# Nanobody substitutions against a bacterial DUF433 domain-containing protein

Target sequence: MGATTVKHIKHPYVSFSPKISRGAPVITGTRVRVTDVAIEYDRLGFSPDQIVEAHPHLTLEAVHDALSYYYENRVSLDQKIRKEKDFIKKLSSKSTSFLKKALG

Starting nanobody, numbered sequentially like the target: QVQLVESGGGVVQPGRSLRLSCAASGFTGIIYFVGWYRQAPGKQRELVASIYLAYDVINYADSVKGRFTISRDNSKNTMYLQMNSLKPEDTAVYYCATDAISGGKIKLYWGQGTQVTVSS

Predicted structure:
Amino acid sequence: MGATTVKHIKHPYVSFSPKISRGAPVITGTRVRVTDVAIEYDRLGFSPDQIVEAHPHLTLEAVHDALSYYYENRVSLDQKIRKEKDFIKKLSSKSTSFLKKALG
Amino acid sequence: QVQLVESGGGVVQPGRSLRLSCAASGFTGIIYFVGWYRQAPGKQRELVASIYLAYDVINYADSVKGRFTISRDNSKNTMYLQMNSLKPEDTAVYYCATDAISGGKIKLYWGQGTQVTVSS
Repeated sequence: MGATTVKHIKHPYVSFSPKISRGAPVITGTRVRVTDVAIEYDRLGFSPDQIVEAHPHLTLEAVHDALSYYYENRVSLDQKIRKEKDFIKKLSSKSTSFLKKALG
Repeated sequence: QVQLVESGGGVVQPGRSLRLSCAASGFTGIIYFVGWYRQAPGKQRELVASIYLAYDVINYADSVKGRFTISRDNSKNTMYLQMNSLKPEDTAVYYCATDAISGGKIKLYWGQGTQVTVSS
């Protein structure tokens, strides 16, 4: 055995809790979902620096880890985003101001 | 300092069109929702049109469907309301509003409003 075994922690900043966002992957120690980061980066066009500024307990390494996790699991996570979009469409068609309701 | 500045209001005859603009400046948070609200004299402020940007979901009040179109230009941080086939009932002060996350909290920001008057 010439070399020490390196422990691979694929996504050290991503975790799951049944009490947070119905068990969706979140940045560890926060309520920020991996899909929130993916939406802000890919769909809204914000840089990792801007994401960290808006979310005070995030770090660049955590944001990049969340994005890495997202791309590894893109098929399933994009399906979850689409289901959320469909749900929000139904609420919006009932025509009320609903930002807090939809986000909560 | 976040500022929302509306423009494009005015006095027009029924059946004519106006295009309202809302420019956001000084913003350091992430905008999730943008909307146009209006308030006629003696009435409560009501949602006219909105975009839930996170999911690209657009909504309109029933009274304006087919006549008004909300849109945005991400490159200029500007949102628009195209108002066609205007009616006297559309007379109101129109407000641009946004919900955004800044400092980990959702904040609601309002513009100062622009008057739209539709009269013959």

Every structure and binding outcome here is predicted from a modelled interface, not measured.

## CDR1, CDR2 and the target's helices

Q: Would F33H/A54S disrupt binding to the target?

A: Yes, predicted binding weakens, so the starting design remains the template, the best design so far. The binder's F33 rests against target L99, whereas the more polar histidine meets T96. Binder position 54 grazes target I39, R43 and L44 either way. Losing a hydrophobic contact may matter, but neither substitution is tested alone.

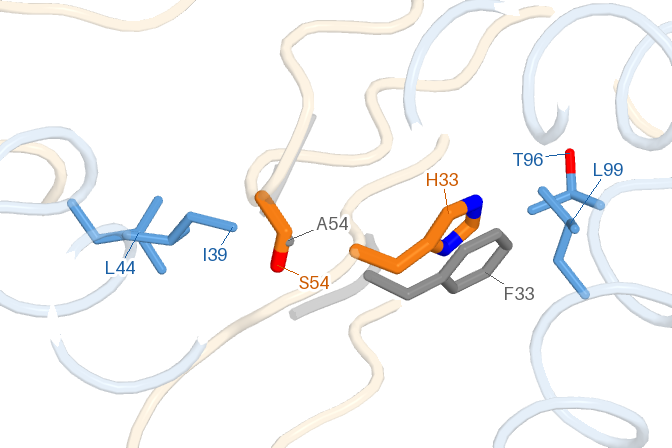
F33H/A54S near target I39, L44, T96 and L99, with old side chains gray, new ones orange and target residues blue. These views use one predicted model apiece and draw its polar contacts as dashes; a bond that most other predictions lack is treated as absent in the text.

Q: If you tried I30R/A54Y/Y55F, what outcome would you anticipate?

A: A large predicted decline, with no reliable bound structure. In the template, I30 nestles against target E40, F46, I51 and A54, while Y55 hydrogen-bonds to target E84. Arginine brings charge to a largely nonpolar patch, phenylalanine lacks tyrosine's hydroxyl, and position 54 gains bulk. Any of these could contribute.

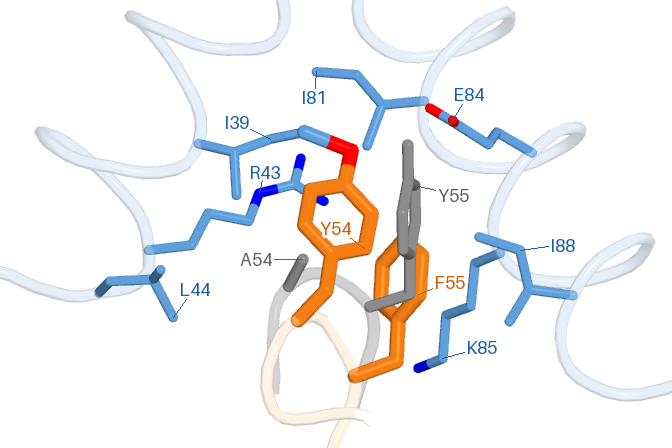
A54Y/Y55F with target I39, R43, L44, I81, E84, K85 and I88.

Q: Is Y32N/N59Q likely to strengthen binding?

A: No, it is predicted to weaken it. The binder's Y32 lies against target E40 and hydrogen-bonds to it, while the shorter asparagine only brushes L44. New hydrogen bonds from binder Q59 and Y55 to target S92 and K85, respectively, apparently fail to compensate.

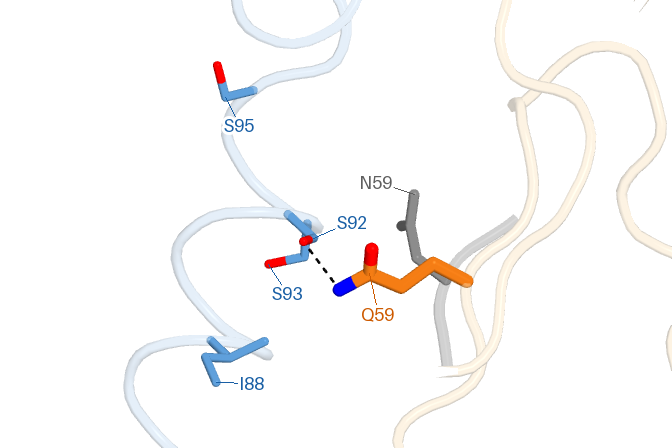
N59Q beside target I88, S92, S93 and S95.

Q: How does binding shift, if at all, with F33N/I101T?

A: The prediction shifts downward. Binder N33 trades packing against target L99 for a hydrogen bond to its backbone and contact with F98. Binder position 101 moves from target H55 to A54. The nanobody repositions, losing its Y32 packing on target E40 and its G104 backbone bond to target A54, which may outweigh the gains.

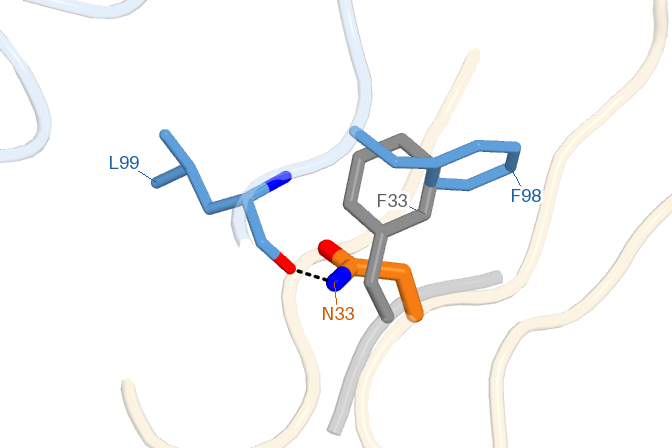
F33N beside target F98 and L99.

Q: Would A54M/G104F disrupt binding?

A: Yes, severely in the prediction, and the binder cannot be placed with confidence. The template's A54 sits near target I39, R43 and L44, and its G104 pairs backbone to backbone with target A54. Larger side chains may not fit at one or both sites.

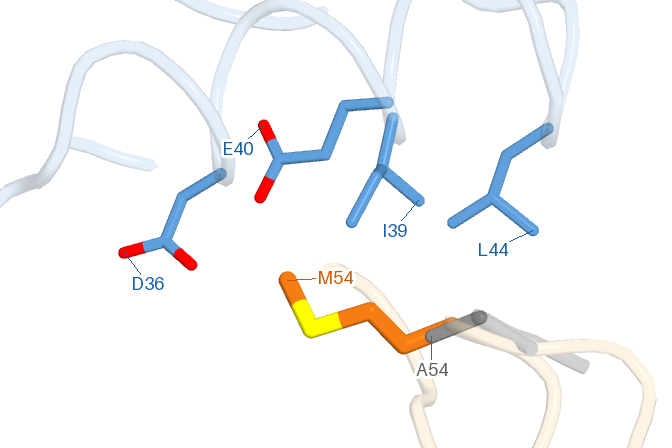
A54M with target D36, I39, E40 and L44.

Q: What would you anticipate from I31T/F33H/N59S?

A: A predicted improvement, and this variant becomes the template. Binder S59 hydrogen-bonds to target S92, which asparagine only skimmed, and the nanobody resettles with a backbone bond from its G103 to target E53. Binder T31 stays marginal near target L44 and F46, while position 33 loses its contact with target L99. The new bonds plausibly help, though no single substitution can take the credit.

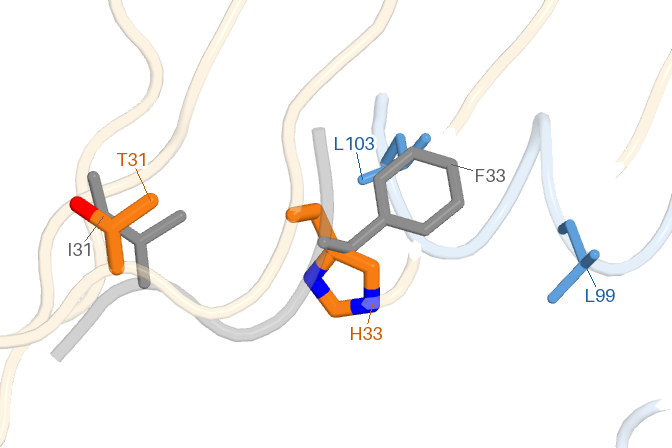
I31T/F33H with target L99 and L103.

Q: Is Y32F/L53V likely to strengthen binding?

A: No, modelled binding is far weaker, and no dependable pose emerges. Phenylalanine lacks the hydroxyl with which binder Y32 can bond to target E40. Binder L53 hardly reaches target L44, so any cost of valine might come through loop shape.

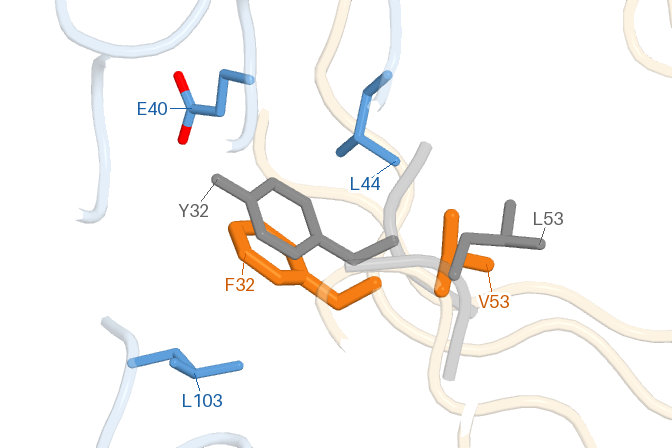
Y32F/L53V with target E40, L44 and L103.

## CDR2 and the CDR3 tip

Q: Can you tell how binding shifts with L53A/S102R?

A: It shifts sharply downward in the model. Binder S102 hydrogen-bonds to target E53, but arginine merely grazes E53 and A54 despite its complementary charge. Binder position 53 remains marginal near target L44. The binder's S59 also loses its bond to target S92, and a new bond from its Y37 to the target's L99 backbone seems insufficient compensation.

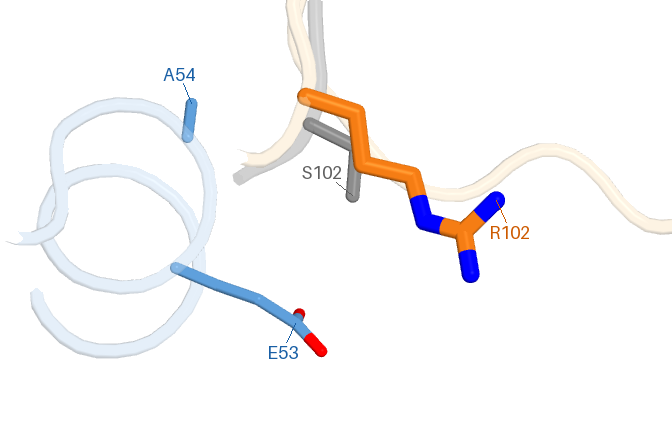
S102R beside target E53 and A54.

Q: Would Y55N/G103N disrupt binding?

A: Yes, a large loss is predicted. Binder Y55 lies among target I39, I81, E84, K85 and I88 and hydrogen-bonds to R33 and E84; asparagine only skims K85. Binder position 103 switches its backbone bond from target E53 to A54. The pose moves, and binder V57 and S59 lose contacts too, suggesting that the tyrosine anchors CDR2.

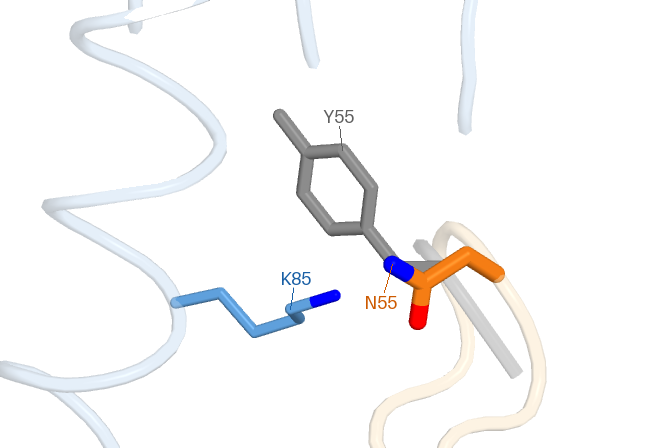
Y55N near target K85, with the old binder laid onto the new pose.

Q: If you tried S50G/D56F/S102R, what would you expect?

A: A decline in computed binding. Arginine again gives up the hydrogen bond to target E53. Binder position 50 has no lasting contact before or after, and F56 loses aspartate's faint touch on target K85. Neighbouring binder V57 comes away from target K85 and I88, possibly adding to the cost.

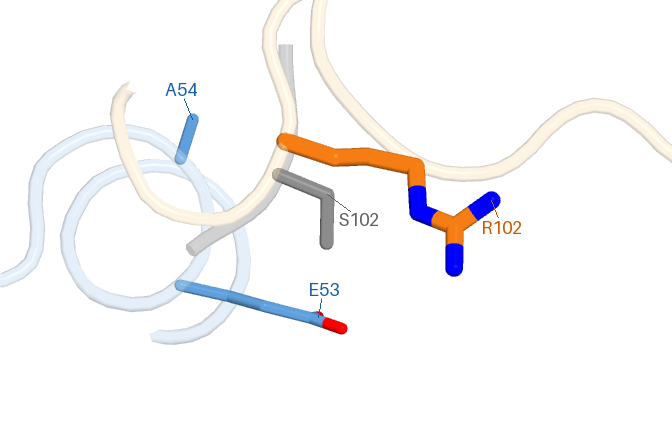
S102R with target E53 and A54.

Q: Is L53H/S102D/G104S likely to strengthen binding?

A: No, predicted binding falls steeply, leaving the pose uncertain. Aspartate would put a negative charge beside target E53, serine's former partner. Replacing binder G104 may strain its backbone pairing with target A54, and histidine removes a nonpolar side chain near target L44.

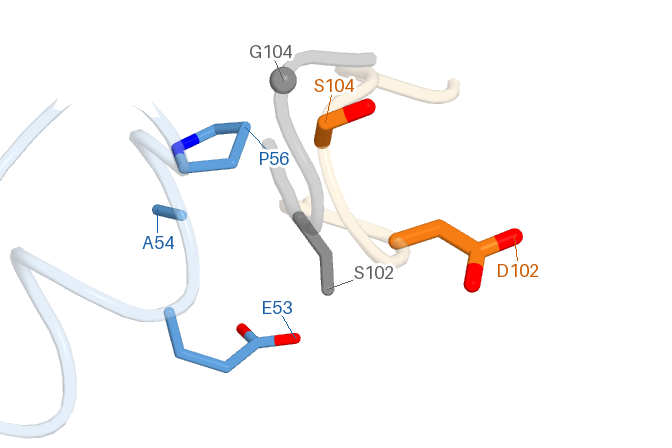
S102D/G104S near target E53, A54 and P56, with the variant laid onto the template's pose.

Q: How does binding shift, if at all, with A54S/I101Y?

A: The prediction shifts upward, and both substitutions enter the template. Binder I101 scarcely reached target A54, whereas tyrosine's broad ring rests against A54 and H55. Binder S54 keeps alanine's light contacts. The ring is a plausible source of the gain, which comes despite binder I30 leaving target I51 and binder G103 losing its bond to target E53.

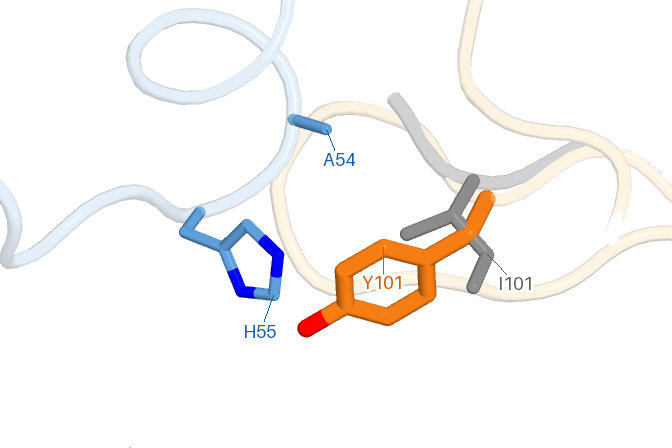
I101Y beside target A54 and H55.

## Around target L44 and L99

Q: Would H33Y/S54A disrupt binding?

A: Yes, modelled binding weakens. In this template, binder H33 touches target F98 and L99, but tyrosine keeps only L99. Alanine leaves the light contacts of binder position 54 unchanged, while binder S59 loses its bond to target S92. Either lost contact could contribute.

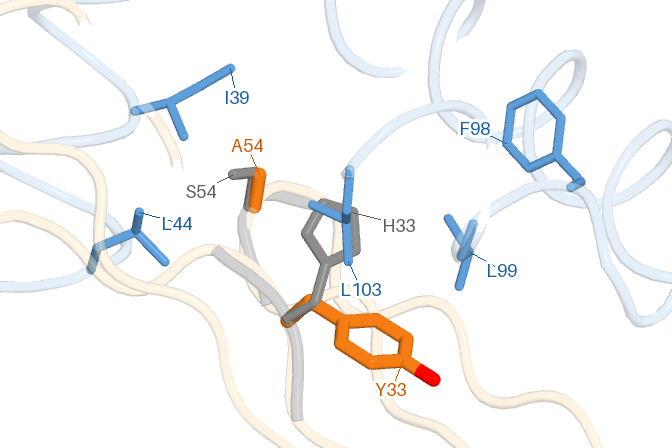
H33Y/S54A with target I39, L44, F98, L99 and L103.

Q: What outcome would you anticipate for G29F/L53W?

A: A large predicted decline, without a trustworthy complex. Binder G29 and L53 only brush target F46 and L44, respectively, so their contacts do not explain it. The bulky rings might distort the loops.

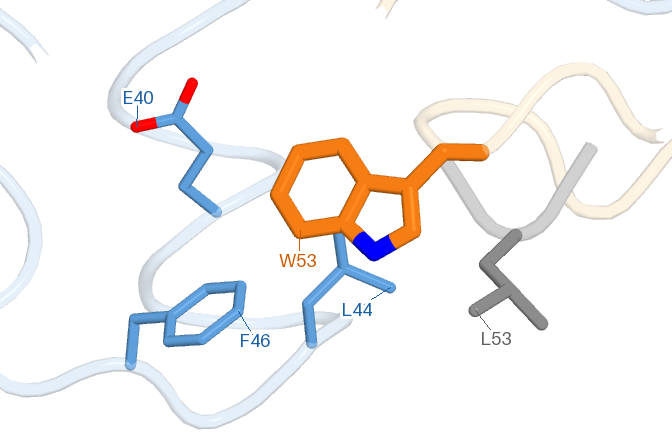
L53W near target E40, L44 and F46.

Q: Is Y32W/L53F likely to strengthen binding?

A: No, it is expected to weaken it greatly. Tryptophan keeps the hydrogen bond to target E40 and reaches D36, I39 and L99, while binder F53 still just grazes target L44. However, the nanobody shifts, and its Y101, G103 and G104 all lose their hold on target A54. Extra contact in one loop seems to cost another its fit.

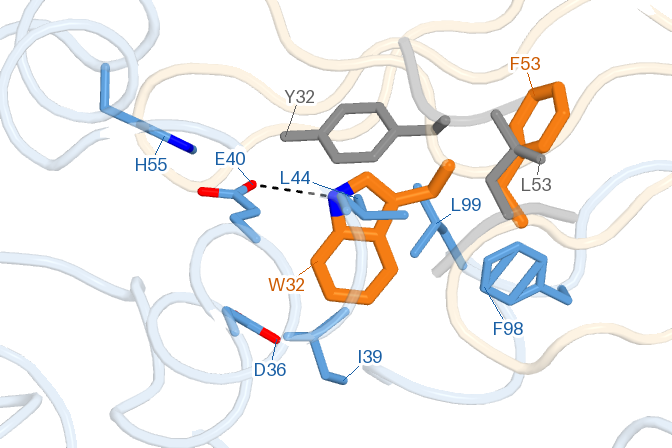
Y32W/L53F with target D36, I39, E40, L44, H55, F98 and L99.

## CDR3 at target E53 and A54, and CDR2 at target K85

Q: Can you tell how binding shifts with T31N/G104P?

A: It drops far in the prediction, and no convincing pose is found. Proline restricts the backbone and lacks an amide hydrogen, so it probably cannot reproduce glycine's pairing with target A54. Binder T31 only skims target L44 and F46, leaving asparagine's role unclear.

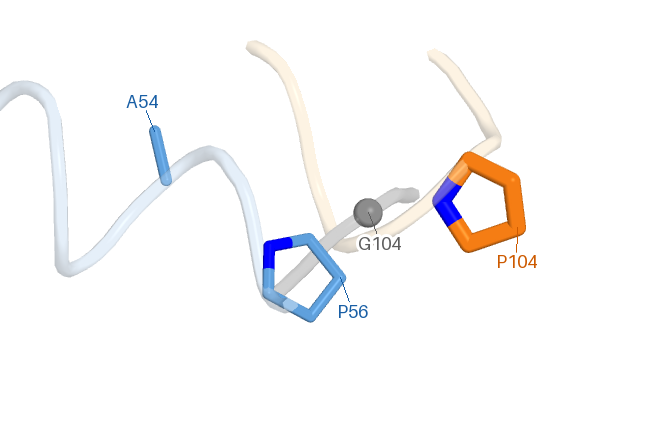
G104P near target A54 and P56, with the variant laid onto the template's pose.

Q: Would S102L/G103R disrupt binding?

A: No, it enhances predicted binding and becomes the template. Binder S102 had only light contact with target A54, whereas leucine lies against E53. Binder R103 keeps the backbone bond to target A54 and adds both a backbone bond and a salt bridge to E53. Binder I30 also regains target I51. Arginine appears better placed to meet the acid here than at 102, although the two substitutions are not separated.

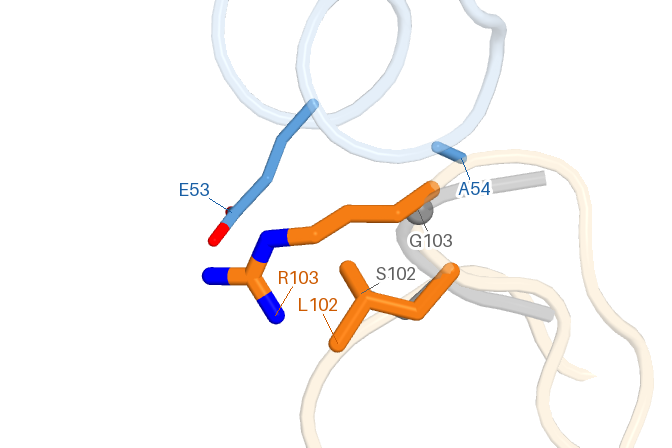
S102L/G103R beside target E53 and A54.

Q: If you tried H33N/S54D/V57D, what would you anticipate?

A: A steep computed decline, with no reliable placement. The template's H33 contacts target L99, its S54 lies near target I39, R43 and L44, and its V57 leans on target K85, I88 and K89. Aspartate might seem to suit those basic neighbours, but both sites also offer hydrocarbon surface, where burying a carboxylate could be costly.

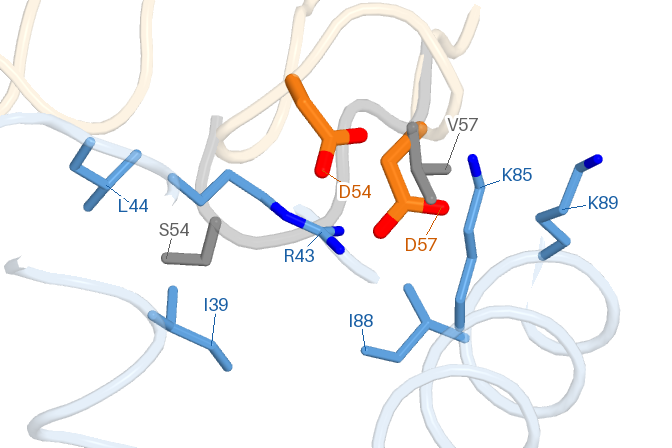
S54D/V57D near target I39, R43, L44, K85, I88 and K89, with the variant laid onto the template's pose.

## The whole interface

The best design carries I31T/F33H/A54S/N59S/I101Y/S102L/G103R. Its interface is confidently modelled, and it is predicted to bind far better than the start.

Final sequence: QVQLVESGGGVVQPGRSLRLSCAASGFTGITYHVGWYRQAPGKQRELVASIYLSYDVISYADSVKGRFTISRDNSKNTMYLQMNSLKPEDTAVYYCATDAYLRGKIKLYWGQGTQVTVSS

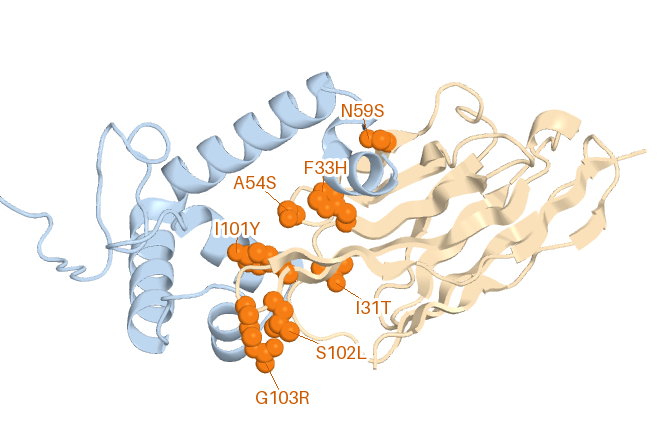
The final complex, with the target pale blue, the binder pale orange and side chains that differ from the start as orange spheres.

In CDR1 and CDR2, the predictions favor tyrosines at 32 and 55, which combine packing with hydrogen bonds to target E40 and E84. Nonpolar I30 covers target F46 and I51, Y52 and V57 meet target I88, and serine at 59 can bond to target S92. The target's hydrophobic stretch from F98 to L103 is covered by binder H33, Y37, I106, L108 and W110, among others.

In CDR3, they favor an aromatic ring at 101, leucine at 102, arginine at 103 and glycine at 104, together engaging target E53, A54 and H55 through packing, charge and backbone pairing.

They argue against replacing binder L53 or G104, placing bulk or negative charge at binder 54, and putting aspartate at 57 or charge at 102. Each of these cautions is inferred from substitutions made in combination.